Engineer: The target is a DUF503 domain-containing protein from Actinomycetota: MTRQAVAAVGCPVVAESRRGWRRHPASPRRGQRAYSPAPESTNDRRERFNGDVATGFIGIYSFELLFPESHSLKEKRMHLRSVKAQLTRRVACSIAEVDHHEVWQRTRLTLACVTREAGEAHRLLDEAERWLAGQDFDLIAHERDLVTLDD

The starting binder is a nanobody, numbered sequentially rather than by an antibody scheme: QVQLQESGGGLVQPGGSLRLSCAASGFTISHGSMGWFRQAPGKEREFVAASLGAAGITNYADSVKGRFTISTDNAKNTVYLQMNSLNSGDTAVYYCAASERIRRYMTKPSDYDYWGQGTQVTVSS

Backbone model:
């Protein structure tokens, strides 16, 4: 039984899937062919049901920002709102503050984006990093990952 | 502990090429900033090139643009400096540097927290 549709991003809904998230190899070969969807055939129902269905990729980027000029949580939240709006617009991601909520000059954000191909996820994460690295605040403690569902 | 080990320096004729390597341990090079600096006798340490994060962002000093290329191999956790068209003004000790911070520019020695021991590059006149 195939449960591709229940493998929702960030949520292990069920399926027959006891499938967990797993890391994509850290150095994709640019040969995104391994993850390109196969063409479908109207007469080949078994290919569609037997796990030939691509399940996409989740690009994950977690990082901390330092705002040395912030002198209150209110000032940090203004910076944070701007950063979240910019990243959401540029890379079409979901993003949340996940730590340092009570610290005036520091935040930890995690964003996730869902893509059809691994190369696309890398490009979106690169765009996020490029925008962050061009700003006057510090980007530190950052981690990137690319995850897929196990078949 | 973070350790940076440069290699690849040596004697080269004008117009020649060298490739420097900096192997990092205790520090993942794509998680921060990697820089190359150089210091000639009697001069201050000067910026040469930087690689910022994982997104392919690079900066170069004007004196080396077009002749030097910084690159990374994340699987080997190593940063490289390809130096072409060398001239006597390139003679210096070259230092690899690292920082956990990624910020616009990263061109000053004070931006970096970790330093290698340096490798000598000599362009014979």
């Amino acid at each position: 039984m195939t449960r591709q549709a229940v493998a929702a991003v960030g949520c292990p809904v069920v399926a027959e899937s006891r499938r967990g998230w797993r890391r994509h190899p850290a150095s994709p070969r640019r040969g995104q062919r391994a993850y390109s969807p196969a063409p479908e055939s109207t007469n080949d129902r078994r290919e569609r049901f037997n796990g030939d269905v691509a399940t996409g990729f989740i690009g994950i980027y977690s990082f901390e920002l330092l705002f040395p000029e912030s002198h209150s949580l209110k000032e940090k939240r203004m910076h944070l709102r701007s950063v979240k709006a910019q990243l959401t617009r540029r890379v079409a991601c979901s993003i949340a503050e996940v730590d340092h909520h009570e610290v005036w000059q520091r935040t930890r954000l995690t964003l996730a984006c869902v893509t059809r191909e691994a190369g696309e996820a890398h490009r979106l994460l690169d765009e996020a990093e490029r925008w962050l690295a061009g700003q006057d605040f510090d980007l530190i403690a950052h981690e990137r990952d690319l995850v897929t569902l196990d078949d | 502990q973070v350790q940076l080990q440069e290699s690849g320096g040596g004697l080269v004729q004008p117009g020649g090429s060298l490739r420097l390597s900096c192997a990092a341990s205790g520090f993942t090079i794509s998680h921060g900033s990697m820089g190359w600096f150089r210091q000639a006798p009697g001069k201050e340490r000067e910026f040469v090139a930087a690689s910022l994060g994982a997104a392919g962002i690079t900066n170069y000093a004007d004196s080396v643009k077009g002749r030097f290329t910084i690159s990374t191999d994340n699987a080997k956790n190593t940063v490289y400096l390809q130096m072409n068209s060398l001239n006597s003004g390139d003679t210096a000790v070259y230092y690899c540097a690292a920082s956990e911070r990624i910020r616009r520019y990263m061109t000053k020695p004070s931006d970096y927290d970790y330093w290698g021991q340096g490798t000598q590059v000599t362009v014979s006149s």

Where does it sit?

Analyst: On a target helix carrying D126, E129, R130, A133 and G134, and the loops and strands from Q135 to R144. All structures and outcomes here are computed predictions, with no binding measurements behind them.

Engineer: Suppose someone swaps in R104L in the binder's CDR3. Is that an upgrade?

Analyst: No, the prediction is more of a wash, so the start remains the baseline. Leucine keeps the backbone hydrogen bond to target A133 and the contact with G134, trading the D136 salt bridge for packing against A133. The pose shifts, loosening binder A55 and I102. The salt bridge appears replaceable.

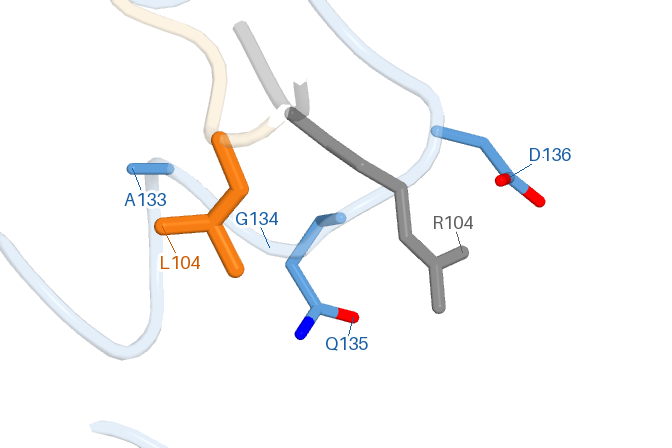
R104L beside target A133, G134 and D136, with the old side chain gray, the new one orange and target residues blue. Here and below, any dashes link polar atoms that lie close in one sampled model; the text counts only contacts that most of the models share.

Engineer: Verdict on L52W, in CDR2?

Analyst: Detrimental, as modelled. Leucine only grazes target E129, and with tryptophan no reliable pose emerges. The large ring may be hard to accommodate.

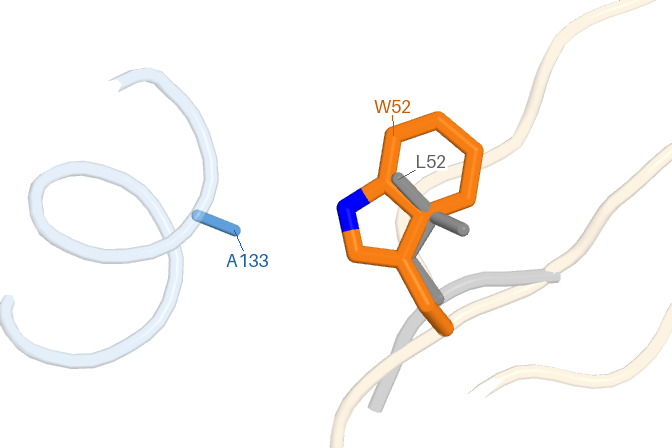
L52W overlaid on the baseline pose, near target A133.

Engineer: Is it correct that S30H in CDR1, together with L52D, outperforms the baseline?

Analyst: Incorrect; it is predicted to underperform, and its placement is uncertain. Binder S30 has a backbone hydrogen bond to target H142 in the baseline. Aspartate at 52 might repel target E129, but either replacement could be responsible.

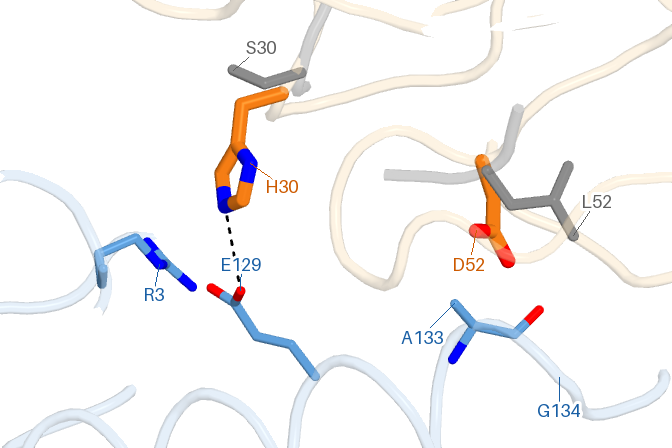
S30H and L52D, with target E129, A133 and G134.

Engineer: Claim: a candidate with H31M in CDR1 and R101I in CDR3 binds about as well as the baseline. True or false?

Analyst: False; it is predicted to bind better and becomes the baseline. Methionine keeps the hydrogen bond to target H142 through the backbone. Arginine at 101 rests against target I140, while isoleucine rests against both I140 and D138. A branched hydrophobe plausibly suits that strand surface, though the credit belongs to the pair.

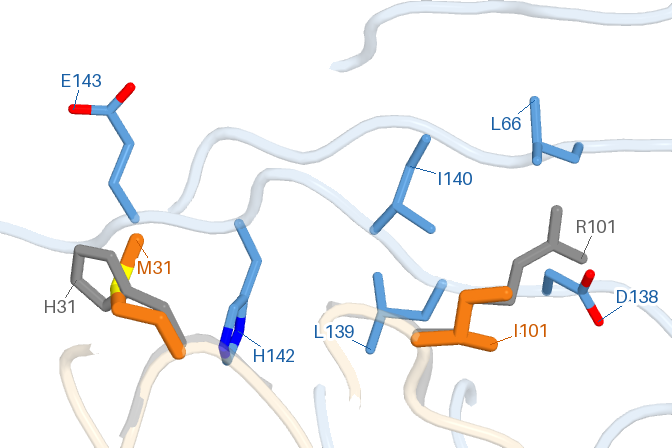
H31M and R101I, with target D138, I140 and H142.

Engineer: What verdict would you give G32P in CDR1 plus L52Y?

Analyst: Unfavourable; predicted binding goes down. Proline loses glycine's faint contact with target H142, and tyrosine, like leucine, only brushes E129. In the shifted pose binder I29 reaches target A141, but the S30 hydrogen bond to H142 and the R104 salt bridge to D136 disappear. Proline may distort CDR1, though its effect is not isolated.

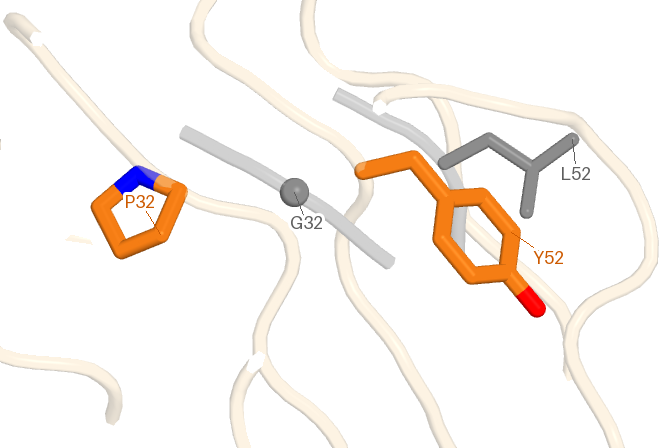
G32P and L52Y, with no target residue close enough to draw.

Engineer: Would swapping in I101G be an upgrade?

Analyst: No, a large predicted downgrade, with no dependable pose. Glycine removes the side chain lying against target D138 and I140 and may also make CDR3 floppier.

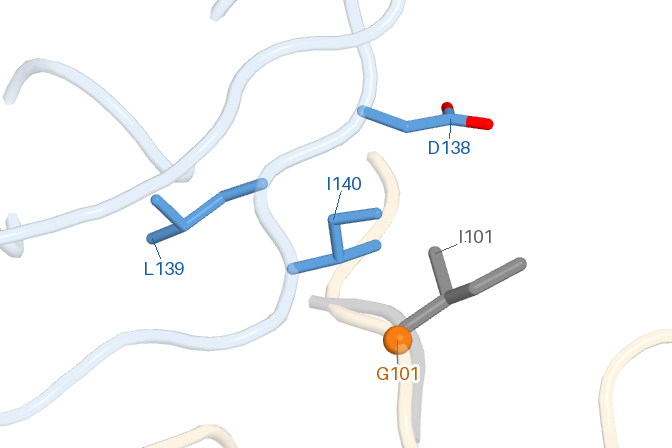
I101G overlaid on the baseline pose, beside target D138, L139 and I140.

Engineer: Verdict on I101N?

Analyst: Strongly detrimental in the model, again without a settled pose. Asparagine is near isoleucine's size but polar, suggesting that target I140 needs nonpolar surface against it, which even the original arginine's long stem could supply.

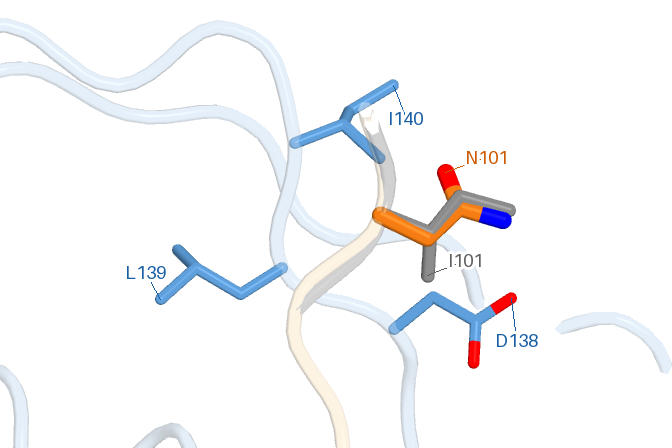
I101N overlaid on the baseline pose, beside target D138, L139 and I140.

Engineer: Is it correct that I101K with I102W beats the baseline?

Analyst: Incorrect; it is predicted to fall far short and cannot be placed reliably. In the baseline, binder I102 nestles among target A133, L139 and H142 and pairs its backbone with L139. Tryptophan may overfill that space, but lysine alters the neighbouring packing at the same time.

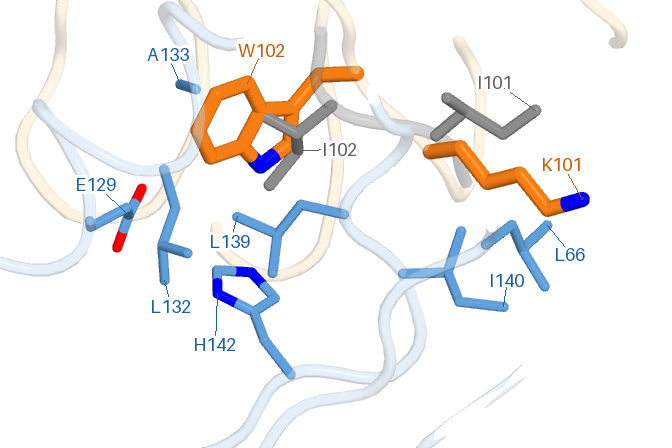
I101K and I102W overlaid on the baseline pose, with target A133, L139, I140 and H142.

Engineer: Claim: A55R, in CDR2, leaves binding about equal. True or false?

Analyst: False; predicted binding is worse. Alanine sits against target D126 and E129, with backbone hydrogen bonds to E129 and R130. Arginine gains a D126 salt bridge but loses those bonds and approaches the like charge of target R144. The shifted pose adds CDR3 contacts with target Q135 and D136, apparently too little to compensate.

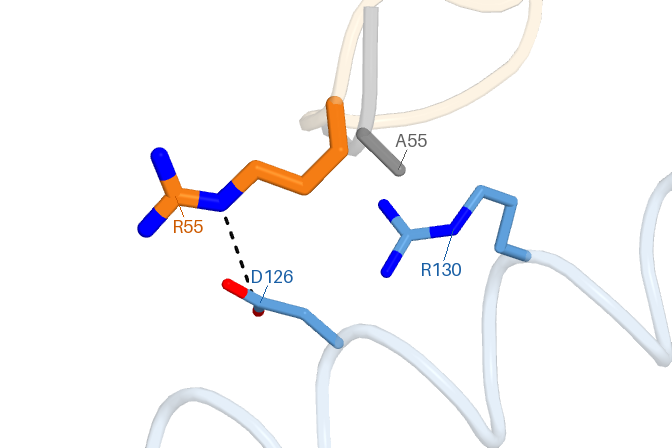
A55R near target D126 and R130, with the old binder overlaid on the new pose.

Engineer: What verdict would you give I102E?

Analyst: Very unfavourable; predicted binding drops sharply and no clear pose remains. Putting a carboxylate into isoleucine's spot beside target A133 and L139 probably buries a charge in largely nonpolar surroundings.

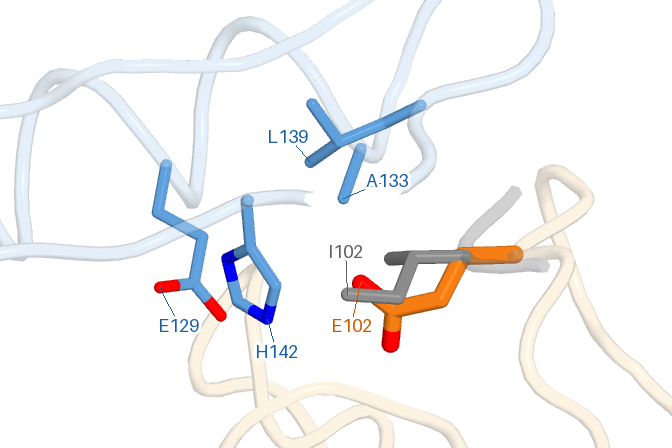
I102E overlaid on the baseline pose, among target E129, A133, L139 and H142.

Engineer: Suppose I57R in CDR2 comes with R103Y in CDR3. An upgrade?

Analyst: No, a steep predicted downgrade, with the placement unresolved. Binder I57 leans on target R130, where arginine would bring a like charge. Tyrosine cannot make binder R103's salt bridge with target D138. Either could matter.

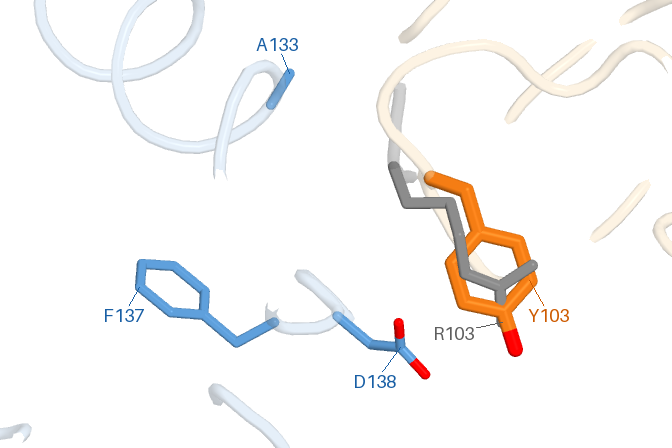
R103Y overlaid on the baseline pose, near target A133, F137 and D138.

Engineer: Verdict on Y105G, in CDR3?

Analyst: Beneficial, by prediction, and it joins the baseline. Neither residue has a consistent target contact, so the contacts do not explain the gain. Glycine might let the loop settle more easily.

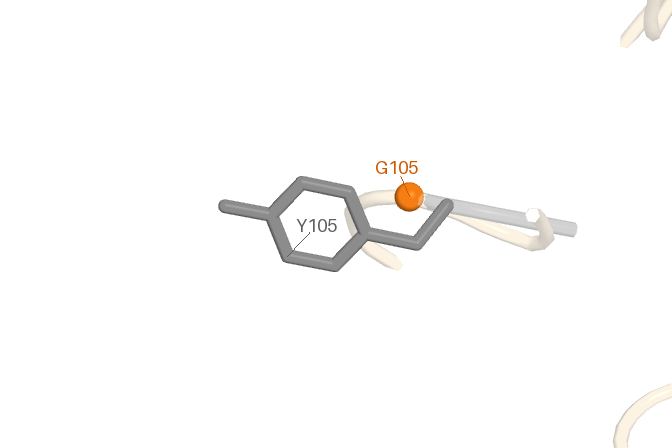
Y105G, with no target residue close enough to draw.

Engineer: Is it correct that I57D outperforms this baseline?

Analyst: Incorrect; it is expected to underperform. Aspartate keeps isoleucine's contact with target R130 and adds a salt bridge to it. The cost of shedding water, or the nearby target E129, may outweigh that attraction.

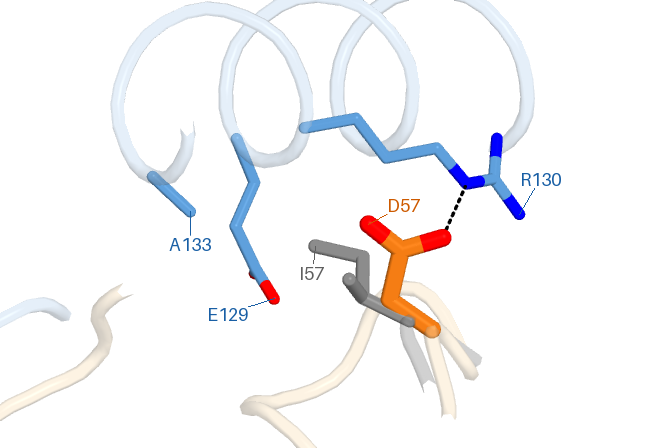
I57D beside target E129, R130 and A133.

Engineer: Claim: G53Q, in CDR2, binds about equally. True or false?

Analyst: False; it is predicted to bind far worse. Glycine lightly touches target E129 and H142, while glutamine holds no lasting contact. The pose moves, binder A54 loses its hydrogen bond to E129, and binder A55 no longer packs against D126 and E129. This turn may need glycine's small size or backbone freedom.

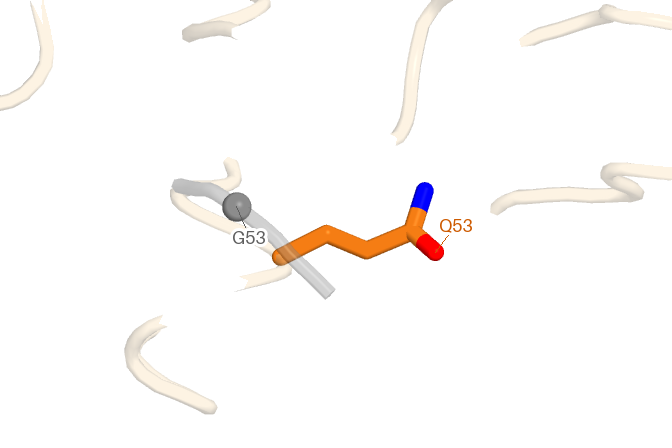
G53Q with the old binder overlaid on the new pose and no target residue close enough to draw.

Engineer: What verdict would you give G53S plus R104Y?

Analyst: Highly unfavourable; modelled binding plunges, with no trustworthy pose. Serine may disturb the same turn near target E129. Tyrosine cannot form R104's salt bridge with target D136, and might upset its backbone bonds to A133 and Q135. The two effects cannot be separated.

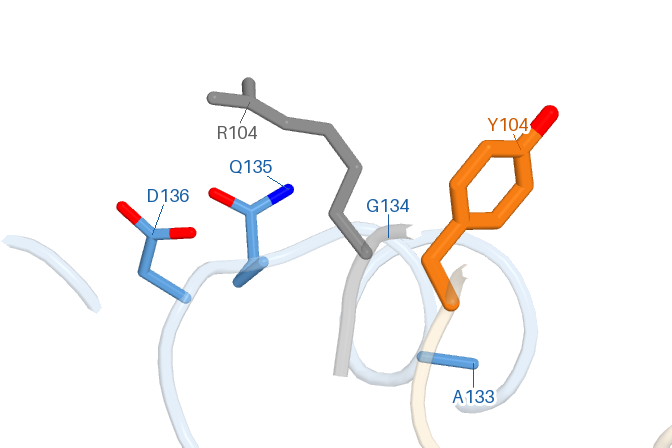
R104Y beside target A133, G134, Q135 and D136.

Engineer: Would swapping in I57A be an upgrade?

Analyst: Yes, a predicted upgrade, and it is carried forward. Isoleucine presses on target R130, whereas alanine just skims R130 and A133. Since aspartate fares worse despite its salt bridge, I infer that small and uncharged suits this spot, perhaps by leaving the helix room.

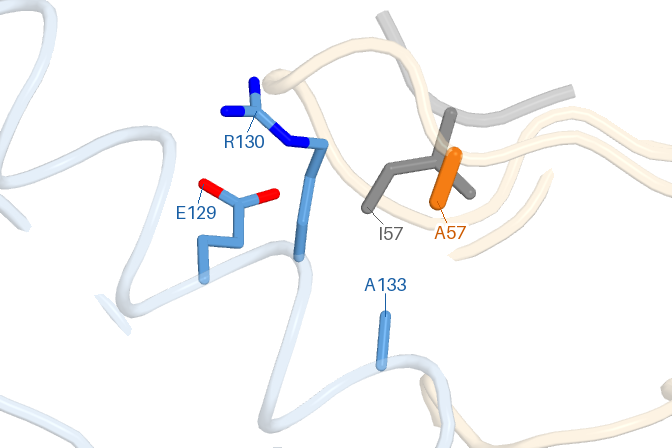
I57A beside target E129, R130 and A133.

Engineer: Verdict on L52M with R104Y?

Analyst: Severely detrimental, as computed. Methionine keeps leucine's light touch on target E129 but not on A133. Tyrosine retains the A133 backbone bond and packs against A133 and G134, losing the Q135 bond and D136 salt bridge. The pose shifts, and binder M31, I102 and R103 lose packing against target A141, A133 and D138, respectively. Leucine at 104 is tolerated in the starting design, so ring bulk may matter more than lost charge, but R104Y never appears alone.

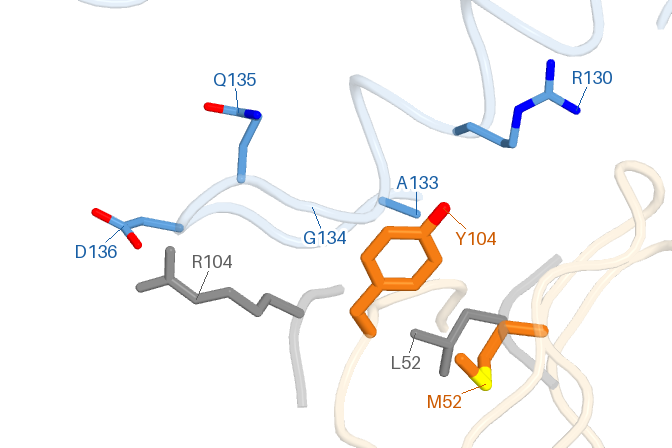
L52M and R104Y, with target R130, A133, G134 and D136.

Engineer: Which design comes out best overall?

Analyst: The one carrying H31M, I57A, R101I and Y105G, with a confidently modelled interface and far better predicted binding than the start: QVQLQESGGGLVQPGGSLRLSCAASGFTISMGSMGWFRQAPGKEREFVAASLGAAGATNYADSVKGRFTISTDNAKNTVYLQMNSLNSGDTAVYYCAASEIIRRGMTKPSDYDYWGQGTQVTVSS

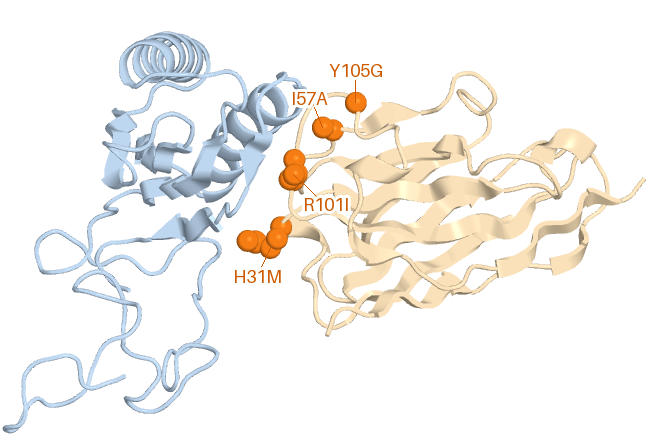
The final complex, target pale blue and binder pale orange, with side chains that differ from the start as orange spheres.

Engineer: So what does this target want from a binder?

Analyst: The predictions favour branched hydrophobes at binder 101 and 102, covering target I140 and the A133, L139 and H142 patch, with the backbone of 102 paired to L139. Binder R103 and R104 meet target D138 and D136, although leucine can stand in at 104. In CDR1, S30 and M31 hold target H142, with M31 also on A141.

Against the helix, they favour small binder residues: G53, A54, A55 and A57. Glycine is preferred over tyrosine at 105, and leucine is the safest choice at 52, since every candidate changing it fares worse. They disfavour glycine or asparagine at 101, glutamate at 102, glutamine at 53 and possibly tyrosine at 104. Arginine at 55 and aspartate at 57 are also best avoided: each adds a salt bridge, yet lowers predicted binding.